# Fitting a nanobody to a rapeseed lipid-transfer protein

The starting design is a 116-residue nanobody that lies across a mostly helical face of non-specific lipid-transfer protein 3 from Brassica napus. Every structure here is a computed model of the two proteins together, and every outcome is a prediction drawn from those models, not a measurement.

Target sequence: ALSCGTVSGNLAACIGYLTQNGPVPTACCSGVTSLNNMARTTPDRQQACRCLVGAANALPTINVARAAGLPKACGVNIPYKISKTTNCNSVK

Starting nanobody: QLQLVESGGGLVQAGGSMRLSCAASGSVSNYYGGWHRQAPGKQRELVAAIIFEGIYYDDSVKGRFTISRDNTKNTVYLQMNSLKVEDTAVYYCARSSDSDYSKHYWGQGTQVTVSS

Modelled complex:
Amino acid sequence: ALSCGTVSGNLAACIGYLTQNGPVPTACCSGVTSLNNMARTTPDRQQACRCLVGAANALPTINVARAAGLPKACGVNIPYKISKTTNCNSVK
Amino acid sequence: QLQLVESGGGLVQAGGSMRLSCAASGSVSNYYGGWHRQAPGKQRELVAAIIFEGIYYDDSVKGRFTISRDNTKNTVYLQMNSLKVEDTAVYYCARSSDSDYSKHYWGQGTQVTVSS
Repeated sequence: ALSCGTVSGNLAACIGYLTQNGPVPTACCSGVTSLNNMARTTPDRQQACRCLVGAANALPTINVARAAGLPKACGVNIPYKISKTTNCNSVK
Repeated sequence: QLQLVESGGGLVQAGGSMRLSCAASGSVSNYYGGWHRQAPGKQRELVAAIIFEGIYYDDSVKGRFTISRDNTKNTVYLQMNSLKVEDTAVYYCARSSDSDYSKHYWGQGTQVTVSS
């Protein structure tokens, strides 16, 4: 099963983009792609969602608009919005 | 009342090293532990963070600074090596609350001054 340690490790390179100004780093998008590829089952996608919502809530200076737009910015199709309040049980 | 107590700051010559400590007096979560800094006239910026087990460093400190956490002492550290004048700032630690991860506790800050 996907752990939040694995999820946060794959997205560590994104934290600068999510909290400060600047472009999305290539390493950030590589991490987003890897995480998306790891989440192959509905339970995995729901768990990844819970980890992402948890991280978004835990990061004190997060830019929520940048978080919500990150999949599109990396060209990754994620069928839910990354936010502080996403209902991860509804993820298919 | 939970308090975060930062220690270890001070004056250091460029090229020197310094270790900051941030001890929590009560229960905090391991969801977030991070160091932020604010130089005069600038906005507070994130320097390094542990989010769950993922570790982030700002590009300006990568390779020079190391963040770590000792859960048995409820403490987060920042080891700062090869310090530059540009690292001069007030350093603040932040930890997430164990009851509401969106709520954060902040220390009062510790001054780090790097002289040439």

Numbering runs sequentially along each chain, without an antibody numbering scheme.

Of the nanobody's three binding loops, CDR2 follows the target's first helix. Its Ile51 and Gly54 make backbone hydrogen bonds to target Ser8, while its Tyr56 and Asp58 hydrogen-bond to target Gln20. Tyr32 in CDR1, Ser102 and His104 in CDR3, and framework Trp106 cover a second patch, from target Asn57 to Pro60.

Each candidate below mutates the best design so far.

## CDR2 and CDR3 along the target's helices

Problem: What happens when CDR2 loses a hydroxyl group through the mutation of tyrosine 56 to phenylalanine?

Solution: Predicted binding is weaker. The ring still rests on target Ile15 and Gly16, but it can no longer hydrogen-bond to Gln20, and binder Phe52 loses contact with target Cys4. The hydroxyl appears to contribute something the ring alone cannot.

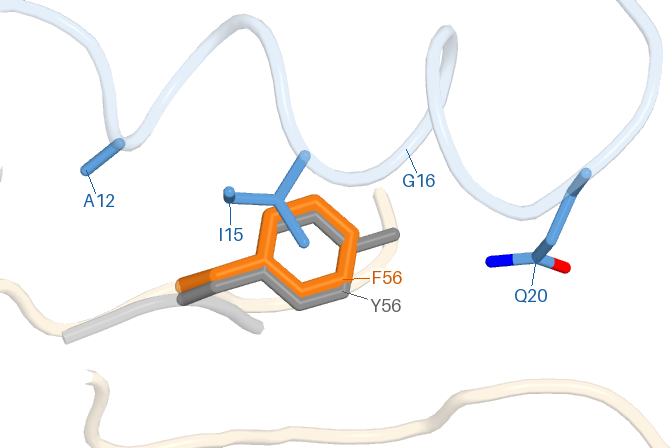
Tyrosine 56 (gray) to phenylalanine (orange), with target Ile15, Gly16 and Gln20 in blue. Here and below, any dashes link polar atoms that lie close in one sampled model; some don't hold up in repeat predictions, and the text doesn't count them.

Problem: How does a smaller, polar replacement fare, tyrosine 56 to asparagine?

Solution: It ranks worse. Asparagine touches target Ala12 and Ile15 but seems too short to reach Gln20. Nearby packing also suffers, as binder Ile51 leaves target Ile15 and Leu59, and binder Phe52 leaves target Ser8.

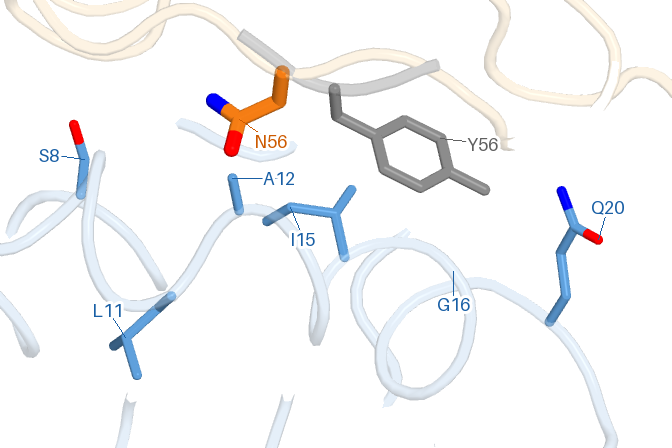
Tyrosine 56 to asparagine, beside target Ala12, Ile15, Gly16 and Gln20.

Problem: What comes of changing phenylalanine 52 to isoleucine and isoleucine 55 to leucine in CDR2, plus serine 102 to leucine and histidine 104 to tryptophan in CDR3?

Solution: Predicted affinity decreases sharply. The original residues meet both patches, including a hydrogen bond from His104 to the backbone of target Ala58. The mutant cannot be placed reliably on the target, so its contacts are unknown and no single mutation can be blamed.

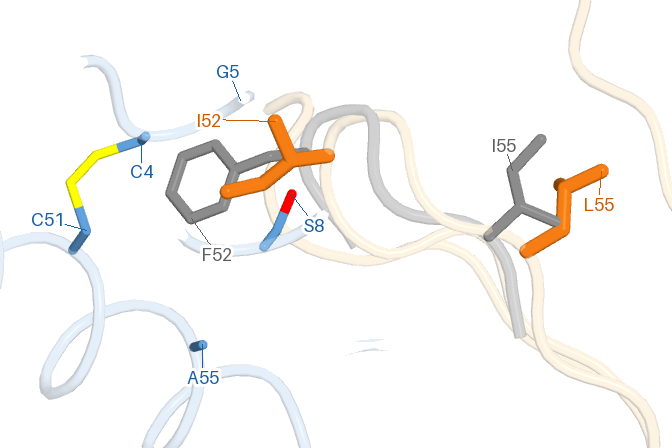
Phenylalanine 52 to isoleucine and isoleucine 55 to leucine, with target Cys4, Gly5 and Ser8.

Problem: What does adding a side chain in CDR2 do, with glycine 54 to glutamine?

Solution: It is predicted to weaken binding. Glutamine lies against target Ser8, Gly9 and Ala12, but the backbone hydrogen bonds from binder positions 51 and 54 to Ser8 disappear. Binder Tyr32 also comes off target Ala58 and Leu59. The longer side chain probably shifts how the nanobody sits, and new contacts elsewhere do not compensate.

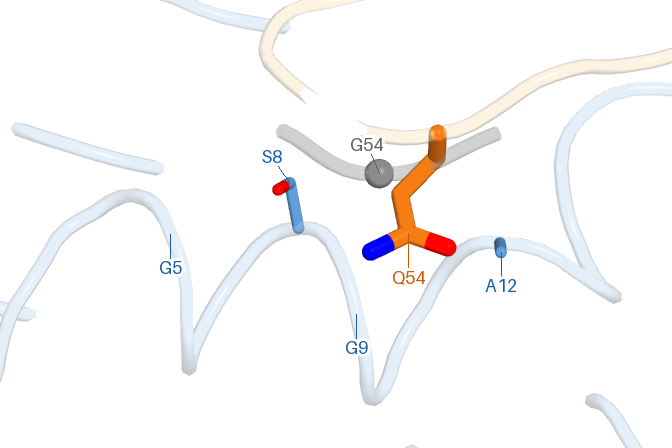
Binder glycine 54 to glutamine, next to target Ser8, Gly9 and Ala12.

Problem: Over in CDR3, what is the effect of tyrosine 101 to leucine?

Solution: Predicted binding is stronger, and this candidate replaces the start as the best design so far. Tyrosine only grazes target Asn57 and Ala58, whereas leucine settles against target Gly54 and Asn57. A glycine leaves a shallow spot on a helix, which a compact, branched side chain may fit more closely than a broad ring.

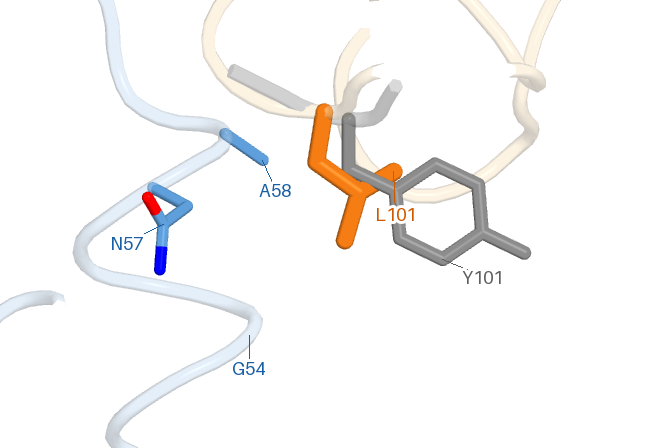
Tyrosine 101 to leucine, with target Gly54, Asn57 and Ala58.

Problem: With Leu101 in place, how does binder glycine 54 to alanine compare?

Solution: Predicted affinity is essentially unchanged, so glycine stays. Alanine trades the backbone hydrogen bond to target Ser8 for packing against the same residue, while binder Leu101 loses touch with target Gly54. A methyl group seems small enough to be accommodated.

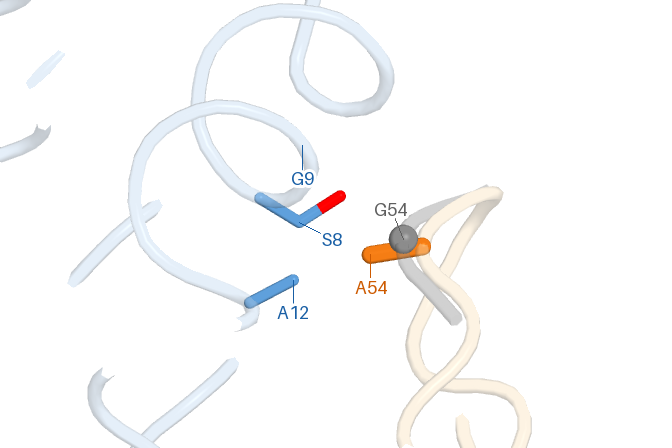
Binder glycine 54 to alanine, near target Ser8, Gly9 and Ala12.

Problem: And what about binder glycine 54 to tryptophan?

Solution: This candidate ranks far worse. Tryptophan spreads over target Ser8, Leu11, Ala12 and Ile15 and hydrogen-bonds to the Ser8 backbone. Yet binder Ile51 loses both its own bond to Ser8 and its packing with Ile15. As with glutamine, a large residue here seems to gain contacts by unseating a neighbor.

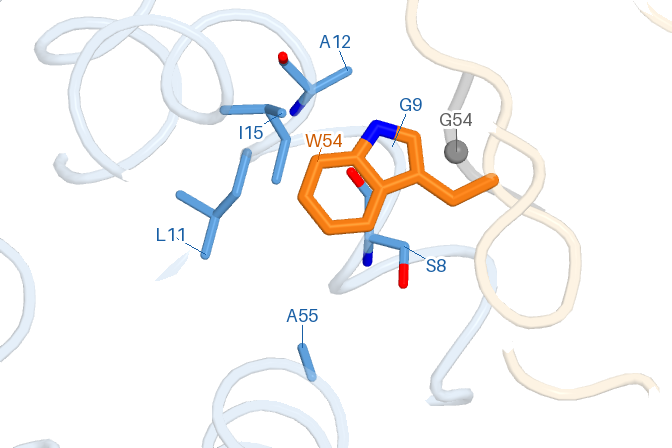
Binder glycine 54 to tryptophan, with target Ser8, Leu11, Ala12 and Ile15.

Problem: What follows from asparagine 30 to aspartate in CDR1, together with isoleucine 51 to leucine, phenylalanine 52 to leucine and glycine 54 to alanine in CDR2?

Solution: Predicted affinity increases greatly, and all four mutations are carried forward. Leu51 keeps the backbone bond to target Ser8 and the packing with Ile15 and Leu59. Leu52 adds target Gly5 to the Cys4 and Ser8 that phenylalanine touches. Ala54 swaps a backbone bond for contact with target Ser8 and Ala12, while position 30 has no lasting contact either way. Aliphatic side chains may follow this helix more snugly, but this candidate cannot separate their contributions.

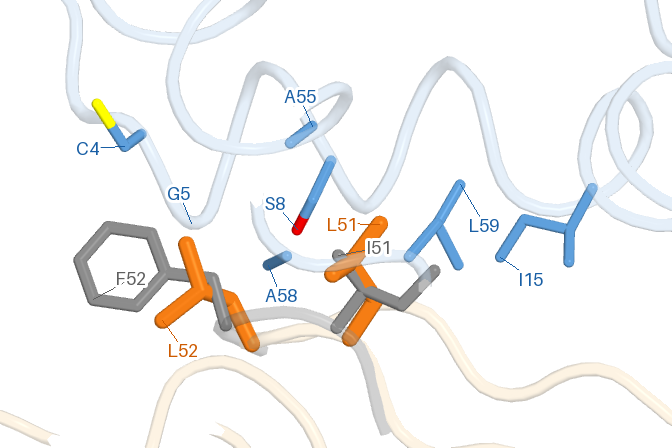
Isoleucine 51 and phenylalanine 52 each to leucine, with target Cys4, Gly5, Ser8, Ile15 and Leu59.

Problem: Suppose Asp30 stays while leucine 51 returns to isoleucine, leucine 52 to phenylalanine, alanine 54 to glycine and leucine 101 to tyrosine. What then?

Solution: Predicted binding is much weaker. Position 52 gives up target Gly5, position 54 gives up target Ala12, and Tyr101 again only skims its helix. Binder Ser102 loses target Asn57 too. Since this is simply the starting design plus Asp30, the aspartate alone is unlikely to explain the earlier gain.

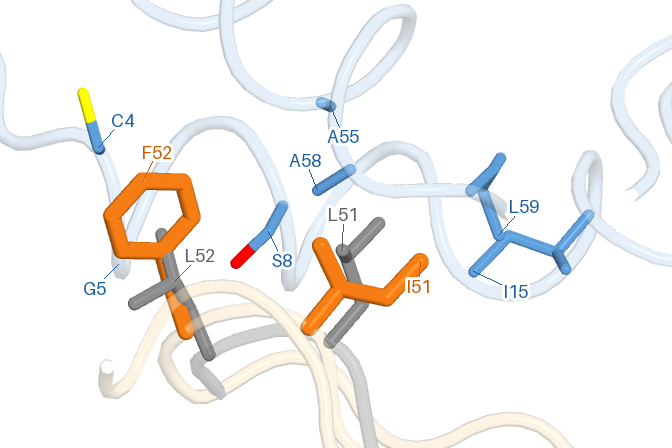
Leucine 51 to isoleucine and leucine 52 to phenylalanine, beside target Cys4, Gly5, Ser8 and Ile15.

## CDR3 and the Gln20 edge of the target site

Problem: Does removing a negative charge from CDR3, aspartate 98 to serine, make a difference?

Solution: The candidate ranks about the same and is not kept. Neither residue holds a steady contact with the target, and although binder Leu101 slips off target Ala58, the loss has no evident cost.

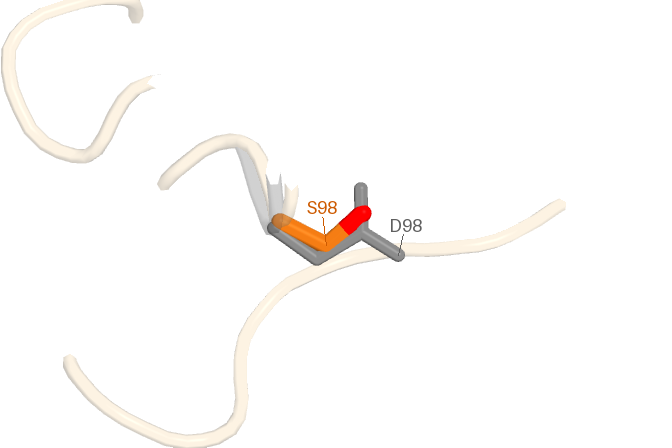
Aspartate 98 to serine, with no target residue near enough to show.

Problem: How does a branched hydrophobic residue do in CDR2, with tyrosine 56 to leucine?

Solution: Predicted affinity decreases steeply. Leucine touches target Ala12 and Ile15 but gives up Gly16 and the bond to Gln20. Its neighbors rearrange: binder Leu52 gains a backbone bond to target Gly5, but binder Leu51 leaves target Ile15, and framework Leu46 moves from target Thr19 to Ile15. Phenylalanine, asparagine and leucine all miss Gln20, suggesting that tyrosine's reach and polar tip matter together.

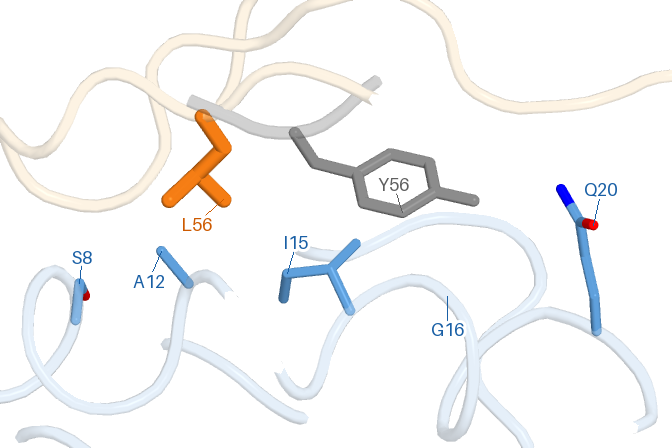
Tyrosine 56 to leucine, with target Ala12, Ile15, Gly16 and Gln20.

Problem: What does serine 96 to proline do near the base of CDR3?

Solution: It ranks slightly better and becomes the best design so far. Neither residue engages the target steadily. However, binder Tyr31 gains hydrogen bonds to the backbone of target Cys51 and Ala55 and rests against Ala55, while binder Leu101 loses target Ala58. Proline restricts the backbone and may help position the neighboring loop, though so small a gain warrants caution.

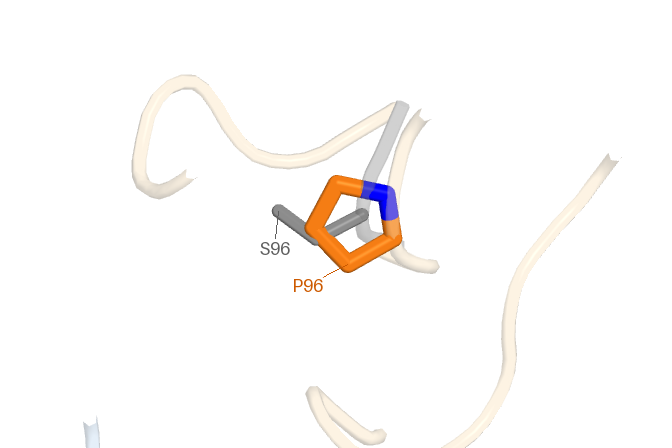
Serine 96 to proline, with no target residue close enough to appear.

Problem: Further along CDR3, how does histidine 104 to aspartate fare?

Solution: The mutation is predicted to weaken binding. Histidine packs against target Ala58 and Pro60 and hydrogen-bonds to the Ala58 backbone, whereas aspartate retains only Pro60. A charged carboxylate cannot donate a hydrogen bond to a backbone carbonyl, which may explain the loss. Across the interface, binder Asp58 also loses its bond to target Gln20.

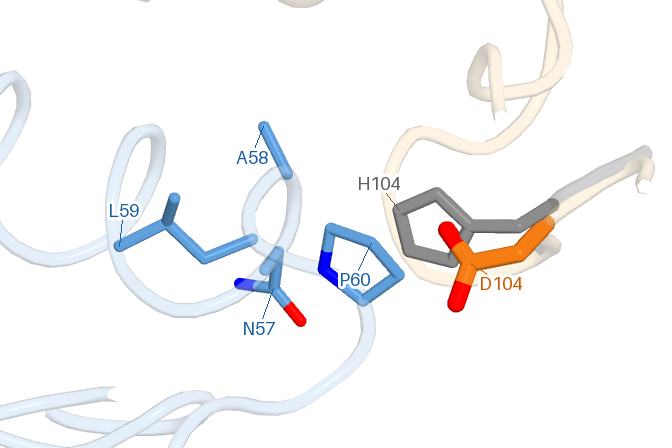
Histidine 104 to aspartate, alongside target Asn57, Ala58, Leu59 and Pro60.

## CDR2 around target Ser8, and the tip of CDR3

Problem: What is the combined effect of leucine 51 to isoleucine, glutamate 53 to glycine, alanine 54 to glycine and leucine 101 to isoleucine?

Solution: Predicted binding is far weaker. Position 51 loses target Leu59, position 53 loses its backbone bond to target Ser8, and both new glycines merely brush the helix. Ile101 keeps only target Asn57, and binder Tyr31 loses its hydrogen bonds to the target. Adjacent glycines may loosen CDR2, but their effect is entangled with the other mutations.

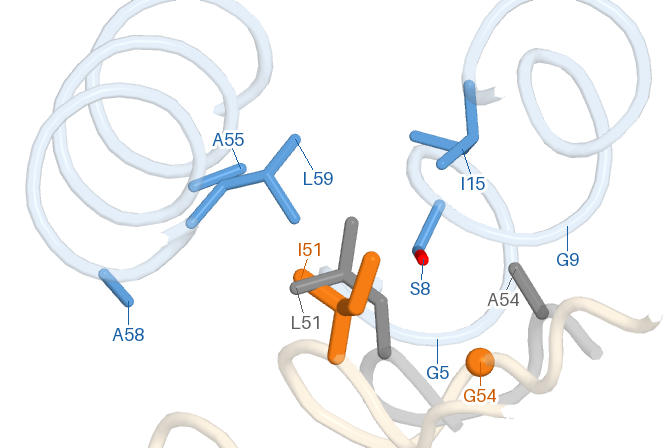
Leucine 51 to isoleucine and alanine 54 to glycine, with target Gly5, Ser8, Ile15 and Leu59.

Problem: Where does a candidate rank with leucine 52 to aspartate, alanine 54 to glycine, serine 97 to leucine and leucine 101 to serine?

Solution: It ranks far worse. Beforehand, Leu52 and Ala54 lie on the target's first helix, Leu101 meets target Gly54 and Asn57, and Ser97 in CDR3 has no stable contact. Afterward, the modeled arrangement is too uncertain to read. Replacing packed leucines with small polar residues is a plausible cause, but there are no contacts to confirm it.

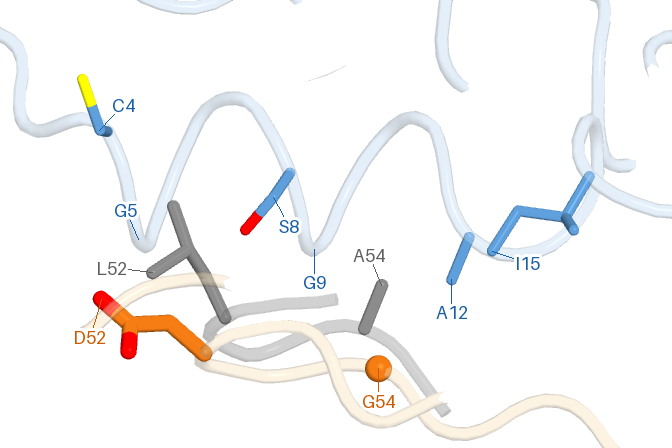
Leucine 52 to aspartate and alanine 54 to glycine, near target Cys4, Gly5, Ser8 and Ala12.

Problem: What does alanine 54 to glycine do on its own?

Solution: Predicted binding holds about steady, and alanine stays. Glycine recovers its backbone bond to target Ser8 in place of packing with Ser8 and Ala12. Contacts shift elsewhere, with binder Leu52 leaving target Ser8, to little net effect. This agrees with the earlier swap in the opposite direction.

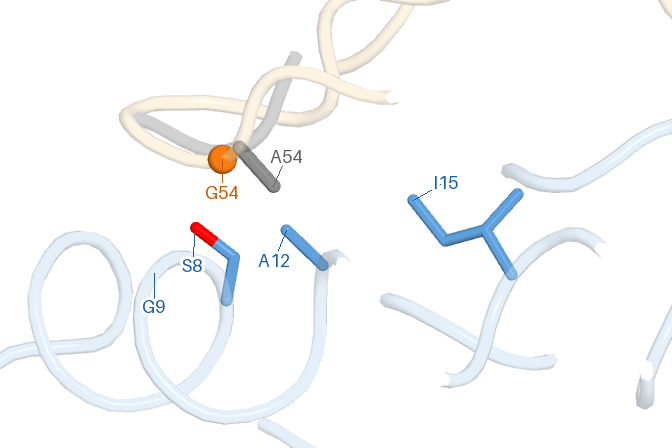
Alanine 54 to glycine, with target Ser8, Gly9, Ala12 and Ile15.

Problem: And leucine 51 to isoleucine on its own?

Solution: Predicted affinity decreases. Leucine bridges target Ser8 and Ile15 on one side and Ala55 and Leu59 on the other. Isoleucine keeps the backbone bond to Ser8 but packs only against Ile15, and binder Leu52 and Glu53 lose their hold on target Ser8. The two side chains are isomers, so shape is the likely cause: isoleucine branches closer to the backbone and may span this gap less well.

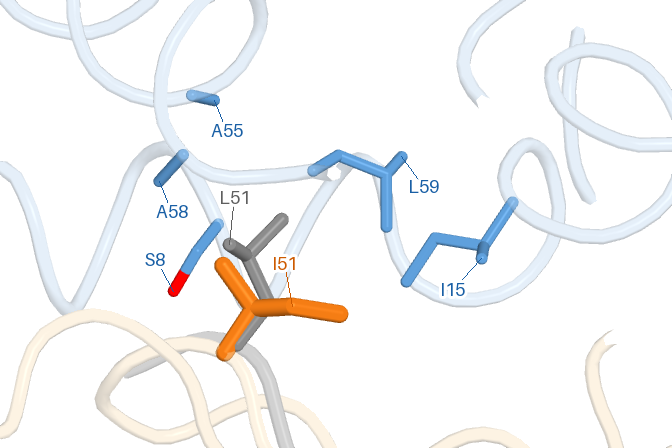
Leucine 51 to isoleucine, among target Ser8, Ile15, Ala55 and Leu59.

Problem: What results when leucine 51 to isoleucine and alanine 54 to glycine are joined by aspartate 100 to serine and leucine 101 to serine in CDR3?

Solution: The set is predicted to weaken binding greatly. Ile51 and the new glycine both make backbone bonds to target Ser8, but position 51 loses target Ile15 and position 101 loses target Gly54. Position 100 has no steady partner before or after, and binder Asp58 loses its bond to target Gln20. The drop exceeds that from Ile51 alone, possibly because serine covers less surface than Leu101, though that mutation is not isolated.

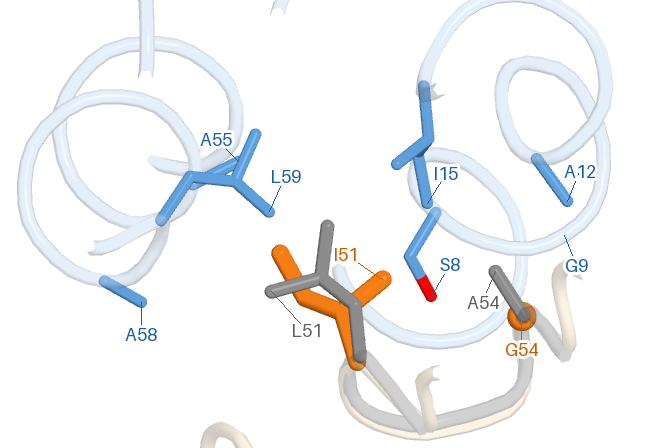
Leucine 51 to isoleucine and alanine 54 to glycine, beside target Ser8, Ala12, Ile15 and Leu59.

## The whole interface

The best design overall is the candidate that introduces Pro96, and it ranks far better than the start. It carries asparagine 30 to aspartate, isoleucine 51 to leucine, phenylalanine 52 to leucine, glycine 54 to alanine, serine 96 to proline and tyrosine 101 to leucine. Its interface is modeled with confidence.

Final nanobody: QLQLVESGGGLVQAGGSMRLSCAASGSVSDYYGGWHRQAPGKQRELVAAILLEAIYYDDSVKGRFTISRDNTKNTVYLQMNSLKVEDTAVYYCARPSDSDLSKHYWGQGTQVTVSS

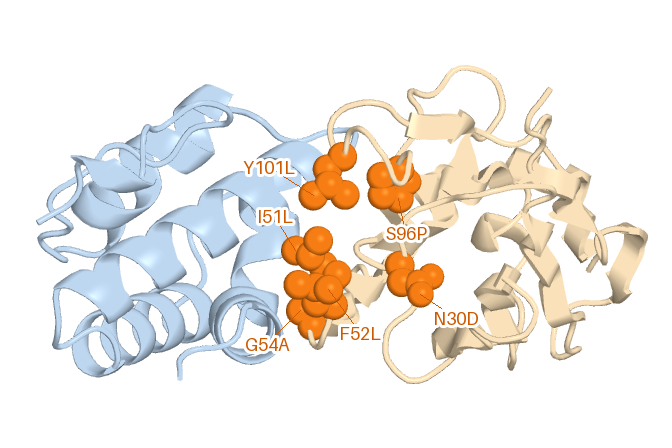
The final complex, with the target in pale blue, the binder in pale orange and the side chains that differ from the start as orange spheres.

The predictions favor a binder that lays aliphatic side chains closely against the target's helices while preserving CDR2's backbone hydrogen bonding to target Ser8. Single mutations support leucine at binder position 51, bridging the two patches, and at 101, against target Gly54 and Asn57. Leucine at 52 belongs to the combination with the largest gain but is never tested alone.

Around that core, the predictions favor rings that both pack and hydrogen-bond: binder Tyr56 reaching target Gln20, and binder His104 meeting the backbone of target Ala58. Binder position 54 does about equally well with glycine or alanine, and proline at 96 offers a slight, apparently indirect benefit.

They disfavor bulky residues at 54, isoleucine at 51, aspartate at 104 and every tested replacement for Tyr56. On this surface, a side chain that touches more of the target can still lower predicted affinity when its neighbors lose their hold.